Designing an antibody Fv against a Bacteroidales acyl carrier protein

How can an antibody cover a surface where hydrophobic side chains lie among acidic and basic ones? This site on a Bacteroidales acyl carrier protein poses that problem: burying nonpolar surface is favorable, but stripping water from a neighboring charge is costly unless a partner replaces it. All structures and binding outcomes here come from computation, not measurement.

Target sequence: IFTMEINEFIEKFAEVVEVEDASALNADTKFRDLDEWSSLAGLSVITMFDEDFNVELTVAEFRQAVTVGDLYNMLEK

Starting Fv: VH: EVQLQESGPSLVKPSQTLSLTCSVTGDSITKGSWNWIRKFPGNKLEYMGYIIYSGGTYYNPSLESRISITRDTSKNQYYLQLNSVTTEDTATYFCARDGSLTFGGYWGQGTTLTVSS VL: QAVVTQESALTTSPGETVTLTCRSSTGAVANEYVANWVQEKPDHLFTGLIGGTSNRLPGVPARFSGSLIGDKAALTITGAQTEDEAIYFCALLSEDDYVFGGGTKLTVL

Here is the predicted structure of the unmutated complex.
Amino acid sequence: IFTMEINEFIEKFAEVVEVEDASALNADTKFRDLDEWSSLAGLSVITMFDEDFNVELTVAEFRQAVTVGDLYNMLEK
Amino acid sequence: EVQLQESGPSLVKPSQTLSLTCSVTGDSITKGSWNWIRKFPGNKLEYMGYIIYSGGTYYNPSLESRISITRDTSKNQYYLQLNSVTTEDTATYFCARDGSLTFGGYWGQGTTLTVSS
Amino acid sequence: QAVVTQESALTTSPGETVTLTCRSSTGAVANEYVANWVQEKPDHLFTGLIGGTSNRLPGVPARFSGSLIGDKAALTITGAQTEDEAIYFCALLSEDDYVFGGGTKLTVL
Repeated sequence: IFTMEINEFIEKFAEVVEVEDASALNADTKFRDLDEWSSLAGLSVITMFDEDFNVELTVAEFRQAVTVGDLYNMLEK
Repeated sequence: EVQLQESGPSLVKPSQTLSLTCSVTGDSITKGSWNWIRKFPGNKLEYMGYIIYSGGTYYNPSLESRISITRDTSKNQYYLQLNSVTTEDTATYFCARDGSLTFGGYWGQGTTLTVSS
Repeated sequence: QAVVTQESALTTSPGETVTLTCRSSTGAVANEYVANWVQEKPDHLFTGLIGGTSNRLPGVPARFSGSLIGDKAALTITGAQTEDEAIYFCALLSEDDYVFGGGTKLTVL
């Protein structure tokens, strides 16, 4: 099973969502509150789980996440 | 291969609680997301809600005051409870599992419920 | 919540190409939703066909394809067969919505 530090995850997340300043993000960030966030960003994150981490993430599972930390924890679901 | 099978009563009286079981074989309900959907007379589908691997749930807002979805991971089953039914809840009820990047990749056969006095 | 609209019925013939569409009341499907297509045959036999708007599920015949056409999601059957006579439901999914269309009855004569 692939293991990743949360800061590495945050950098990948920021790249996928196209967040300008990744250093402002942390595990407690409510990602839907980000100015860059859209429903298309959500699809990109689901794709990231599949393509970059080989983790199957359904829309239903993604919907339950609130923070970046919640997403990070879903790598081990 | 994932297989889902619904079970429960075929007839319930108005104001009673409907309880249905989905029995899953071929995959573990501790992974993925697990749905309840119903089909009304007249061929309209309504998404009811889900339970996911962590036990988290979602309910359609139109049903939120009456619906509960639970599971028993040791039996590999998940359940639908719908309170205070009326004749408008008469439908065929389906359980379904989401596919890898898809909604409703695997469906049960459905179980028909009639609400009648 | 969005209203998802499909053709109520379409008729085709074996060997022809037919396209079913799925429209959201809230705007272009591509801007907000992932489209899914399921097939219902007699005796409540539901089979998933397309997920992720264009991804054919395992075991689904290659004649089924999903796409976006303008503001709509589309299911195309290239070279329809008599066993394709069925009801086809579109489901539009976003993080906020899980909404089924009304279904399209496809008749193959």

The prefixes H: and L: mark the binder's heavy and light chains, and unprefixed residues belong to the target. Numbering is sequential along each chain. Each round modifies the parent, the best design so far.

1. Does H:Y58→R/L:V34→I do anything to binding? Not really; it is predicted to be neutral, and the start remains the parent. L:I34 rests against L43, while H:R58 lies against the like-charged R63. These effects might cancel, but the starting design has no reliably modelled placement to compare with.

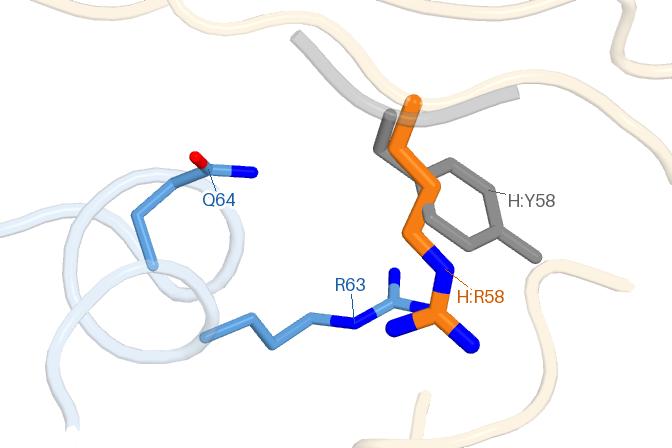
H:Y58→R near R63 and Q64, with the old side chain gray, the new one orange and target residues blue. Throughout, dashed lines are the polar contacts of just the one model drawn; the text counts only contacts that most of the models share.

2. Would dropping H:Y53→F from a panel mean missing a better binder? No, it is expected to bind about the same, so the parent stays. This CDR-H2 substitution removes a hydroxyl, but neither design docks clearly enough to show what that changes.

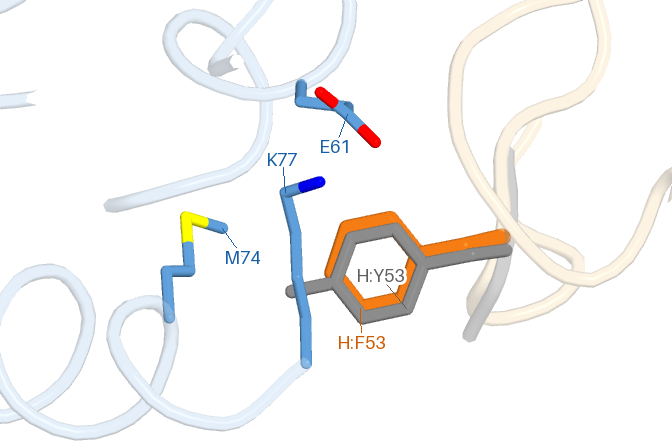
H:Y53→F beside E61, M74 and K77.

3. Would H:S100→H/L:D96→W outcompete the parent? Plausibly not; they look evenly matched in the prediction. H:H100 hydrogen-bonds to D50 and touches E56, while L:W96 only grazes R63. These contacts bring no evident advantage, and neither substitution is kept.

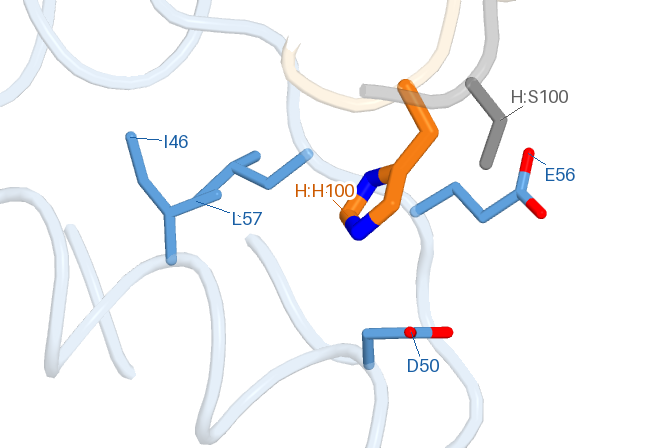
H:S100→H with I46, D50, E56 and L57.

4. Does H:Y53→M/H:G99→P bind better or worse than the parent? Worse; predicted binding drops, and the pair is discarded. Proline may restrict CDR-H3, but with neither complex reliably placed, contacts cannot explain the result.

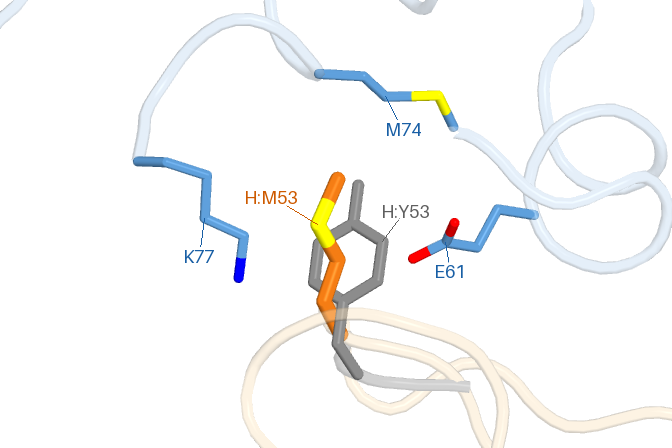
H:Y53→M near E61, M74 and K77.

5. Would L:E95→Q be expected to raise or lower binding? Raise it, most likely, and this variant becomes the parent. The Fv now has a defined placement, in which L:Q95 of CDR-L3 lies against R32 and hydrogen-bonds to it, while its backbone bonds to R63. Glutamine keeps glutamate's reach, but is cheaper to bury and can donate hydrogen bonds, which may explain the gain.

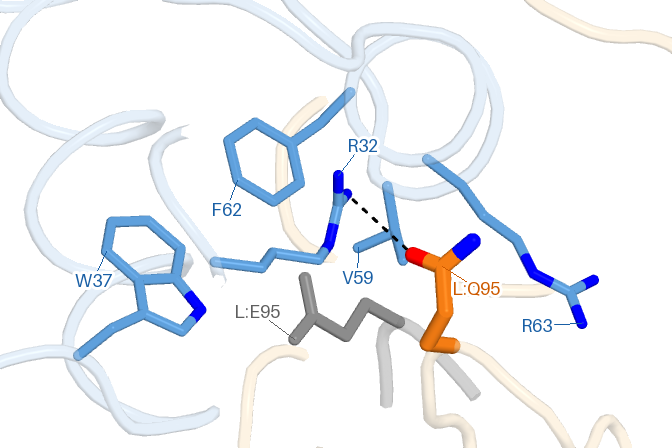
L:E95→Q among R32, W37, V59, F62 and R63.

6. Does H:Y58→K/H:L101→K make the association less stable? Yes, the modelled association weakens, so the parent stands. H:Y58's packing against R63 becomes a meeting of positive charges, and H:L101's packing against I46 gives way to glancing contacts with I46, T47 and D50. The H:R97 salt bridge to E56 and the L:S94 backbone bond to R63 also disappear. Either lysine could be responsible.

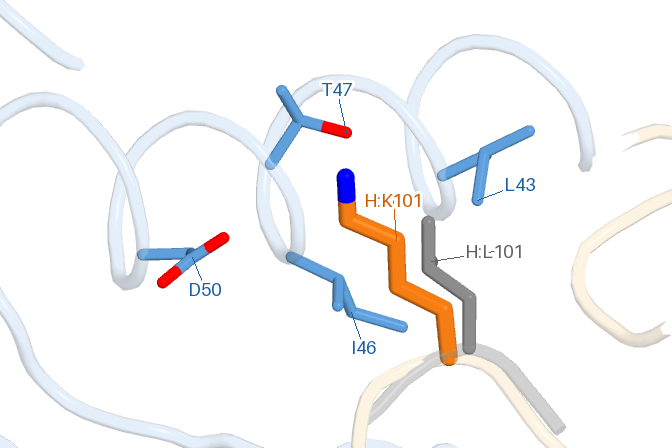
H:L101→K with L43, I46, T47 and D50.

7. Does H:Y53→E/L:E32→P affect binding at all? Yes, it weakens predicted binding and is set aside. In the parent, H:Y53 lies against E61 and K77, and L:E32 brushes S39; the variant has no dependable placement. Glutamate might repel E61, or proline might distort CDR-L1.

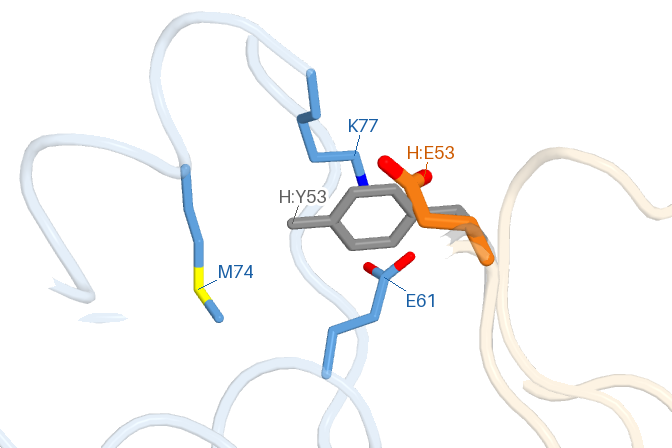
H:Y53→E near E61, M74 and K77.

8. Would leaving out H:Y50→W/L:Y98→F mean missing a better binder? No, drop it; computed binding declines sharply, and docking becomes uncertain. The parent's H:Y50 contacts A60 and Q64, hydrogen-bonding to the A60 backbone and to Q64, while L:Y98 leans on R63. Bulkier tryptophan probably cannot reproduce those bonds, though the phenylalanine may also contribute.

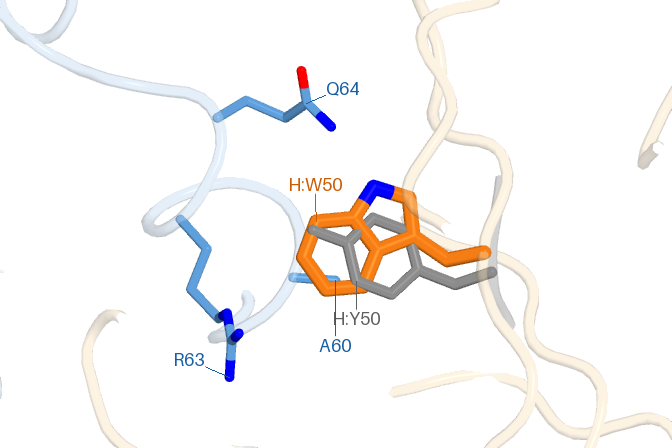
H:Y50→W beside A60, R63 and Q64.

9. Would H:K31→S/L:Y98→T outcompete the parent? Yes, by a wide predicted margin, and both substitutions carry forward. L:T98 hydrogen-bonds to R63, which tyrosine only pressed against. H:K31 skimmed E61, whereas H:S31 makes no lasting contact. Elsewhere, H:S33 gains packing with T58 and a bond to E61, and L:N31 a backbone bond to S39. Backbone bonds from H:G32 to E61 and H:S100 to E56 are lost, as is H:Y58's contact with R63. The smaller side chains may let the Fv settle differently, but neither earns the credit alone.

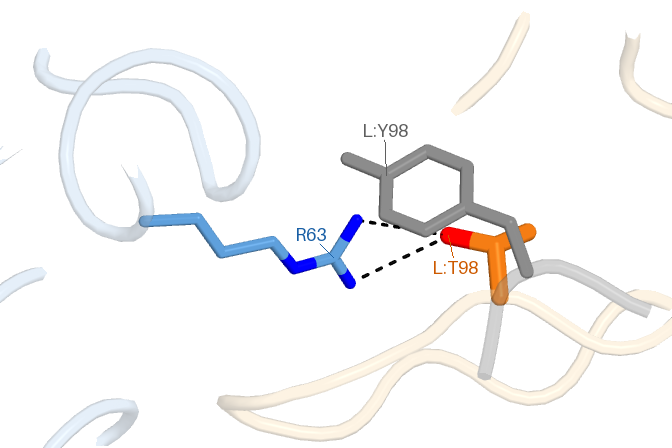
L:Y98→T beside R63, with the earlier binder superimposed on the variant's pose.

10. If H:G99→Y/H:L101→I were ordered, should it bind better or worse? Much worse, by prediction, so the parent stays. H:I101 still meets I46, and H:Y99 only grazes E56, where glycine grazed E56 and T58. The H:S33 and L:N31 contacts gained in round 9 vanish, although H:S100 regains its E56 bond, L:V34 meets L43 and L:Q95 meets R32. A reshaped CDR-H3 may be shifting the whole interface.

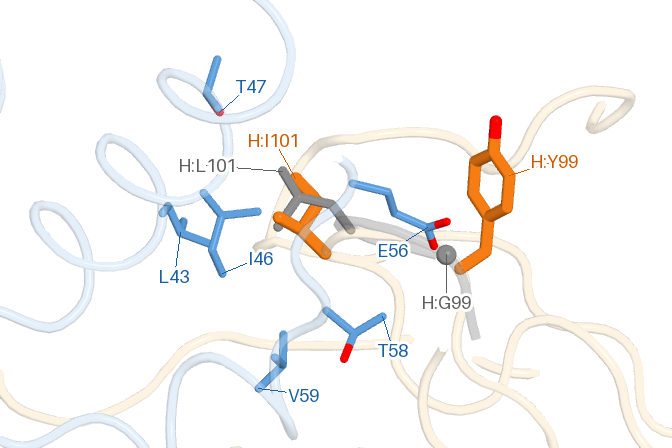
H:G99→Y/H:L101→I with L43, I46, T47, E56, T58 and V59.

11. Relative to the parent, should H:L101→K raise or lower binding? Lower it greatly, the prediction says, and it is not kept. Packing against I46 is lost, the Fv sits differently, and lysine scarcely reaches A60. This isolates one substitution from round 6 and suggests that the hydrophobic surface at I46 suits a charge poorly.

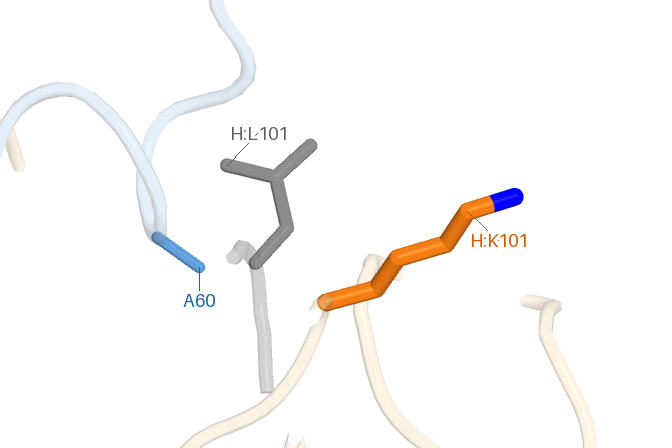
H:L101→K near A60, with the parent superimposed on the variant's pose.

12. Does H:G56→A/H:G105→L destabilize the association? No, the modelled complex becomes more stable, giving a new parent. H:A56 rests against Q64, which glycine hardly reached, while position H:105 has no persistent target contact before or after. The added methyl may help, and replacing either glycine may stiffen a loop; the effects are not separated.

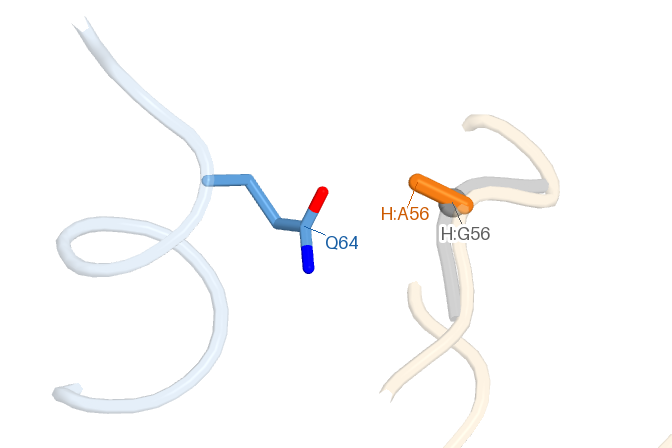
H:G56→A beside Q64.

13. Does H:D98→K/H:L101→G do anything to binding? Yes, it greatly weakens predicted binding and is rejected. No reliable placement remains. Glycine removes the side chain that covered I46, and lysine reverses a charge that only brushed E56 and T58. Either could unsettle CDR-H3.

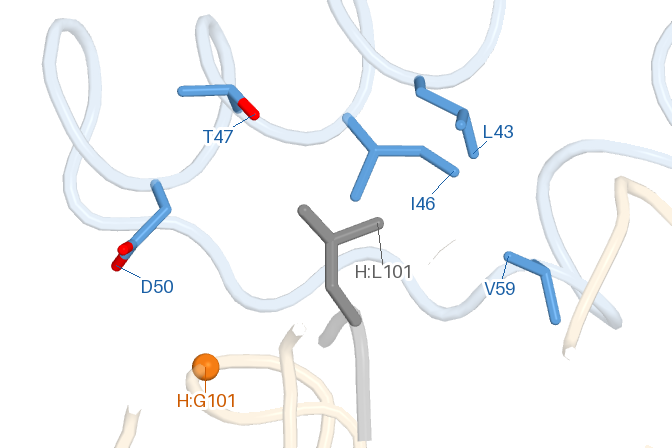
H:L101→G overlaid on the parent's pose, with L43, I46, T47, D50 and V59.

14. Would skipping H:D98→R mean missing a better binder? No, skip it; computed binding falls steeply and docking is again uncertain. Aspartate's faint contacts with E56 and T58 do not explain this, and a positive charge near E56 might even look attractive. Perhaps aspartate supports the loop's shape, or arginine lacks room.

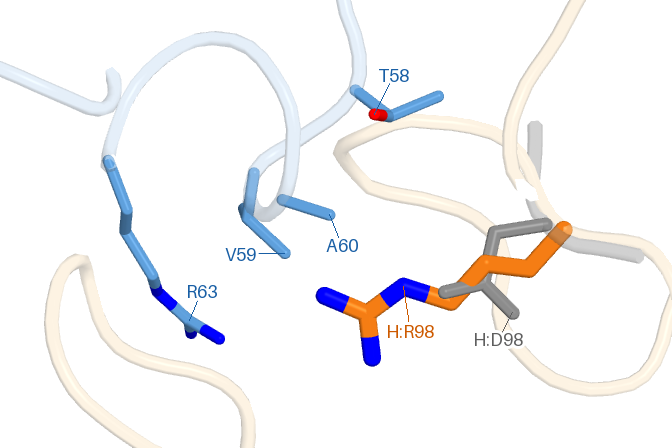
H:D98→R overlaid on the parent's pose, with T58, V59, A60 and R63.

15. Would H:F103→I/L:Q95→E outcompete the parent? No, it is predicted to lose, and the parent remains. By now L:Q95 nestles against W37, S39 and G42, hydrogen-bonding to the backbones of S38, A41 and G42. Glutamate keeps the backbone bond to R63 but trades that network for an R32 salt bridge and contact with F62; L:N31 also loses its S39 bond. Together with round 5, this suggests the neutral amide fits better. Position H:103 makes no steady contact either way, but could matter indirectly.

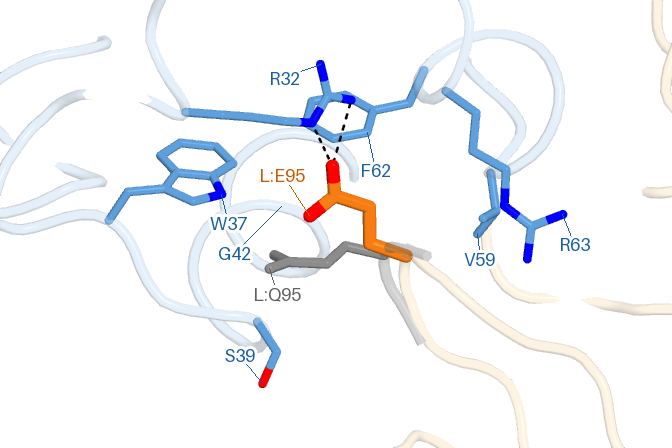
L:Q95→E among R32, W37, S39, G42, V59, F62 and R63.

16. Does L:A30→V/L:S94→V bind better or worse than the parent? Far worse in the prediction, so neither substitution is kept. L:A30's slight touch on L40 and L:S94's backbone bond to R63 disappear. H:S33 loses its E61 bond, and L:Q95 its hold on S38 and S39. New contacts from H:D98 to T58, H:S100 to V59 and L:D96 to R63 apparently do not compensate. The branched valines may bend the light-chain loops out of position.

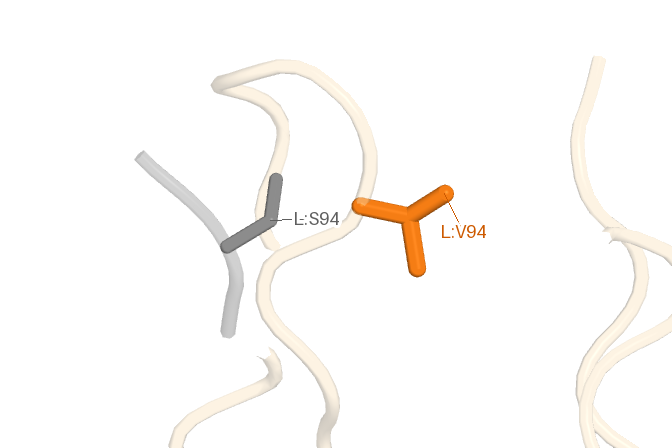
L:S94→V, with the parent superimposed on the variant's pose and no target residue near enough to draw.

The best design comes from round 12. It carries H:K31→S/H:G56→A/H:G105→L/L:E95→Q/L:Y98→T and is predicted to bind far better than the start, through a confidently modelled interface.

Final Fv: VH: EVQLQESGPSLVKPSQTLSLTCSVTGDSITSGSWNWIRKFPGNKLEYMGYIIYSGATYYNPSLESRISITRDTSKNQYYLQLNSVTTEDTATYFCARDGSLTFGLYWGQGTTLTVSS VL: QAVVTQESALTTSPGETVTLTCRSSTGAVANEYVANWVQEKPDHLFTGLIGGTSNRLPGVPARFSGSLIGDKAALTITGAQTEDEAIYFCALLSQDDTVFGGGTKLTVL

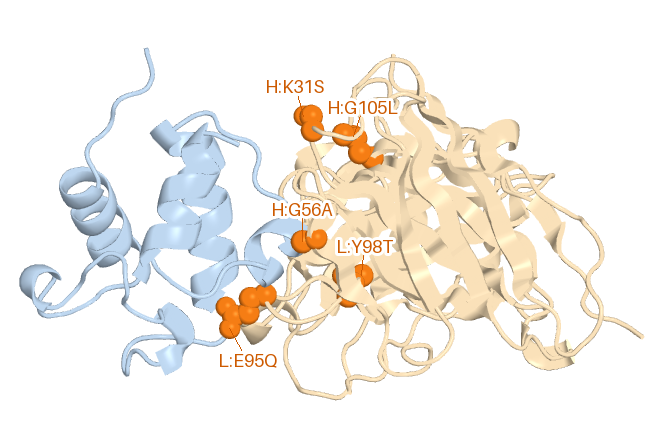
The final complex, with the target pale blue, the binder pale orange and side chains that differ from the start as orange spheres.

What, then, does this target want? The predictions favor a neutral amide at L:95 for the backbone around S38 to G42, and leucine at H:101 against I46. They favor surrounding R63 with hydrogen bonds, from threonine at L:98 and the CDR-L3 backbone. Along the stretch from E56 to Q64, the favored design uses H:R97 for a salt bridge, H:S33 and H:S100 for small hydroxyls, H:Y50 for both bonding and packing, and H:I52, H:Y53 and H:A56 for packing. The support for L:T98 with H:S31, and for H:A56 with H:L105, applies only to each pair.

The predictions argue against lysine at H:101, arginine at H:98 and glutamate at L:95. With less certainty, because the substitutions came in pairs, they also discourage added bulk at H:50, H:99, L:30 and L:94.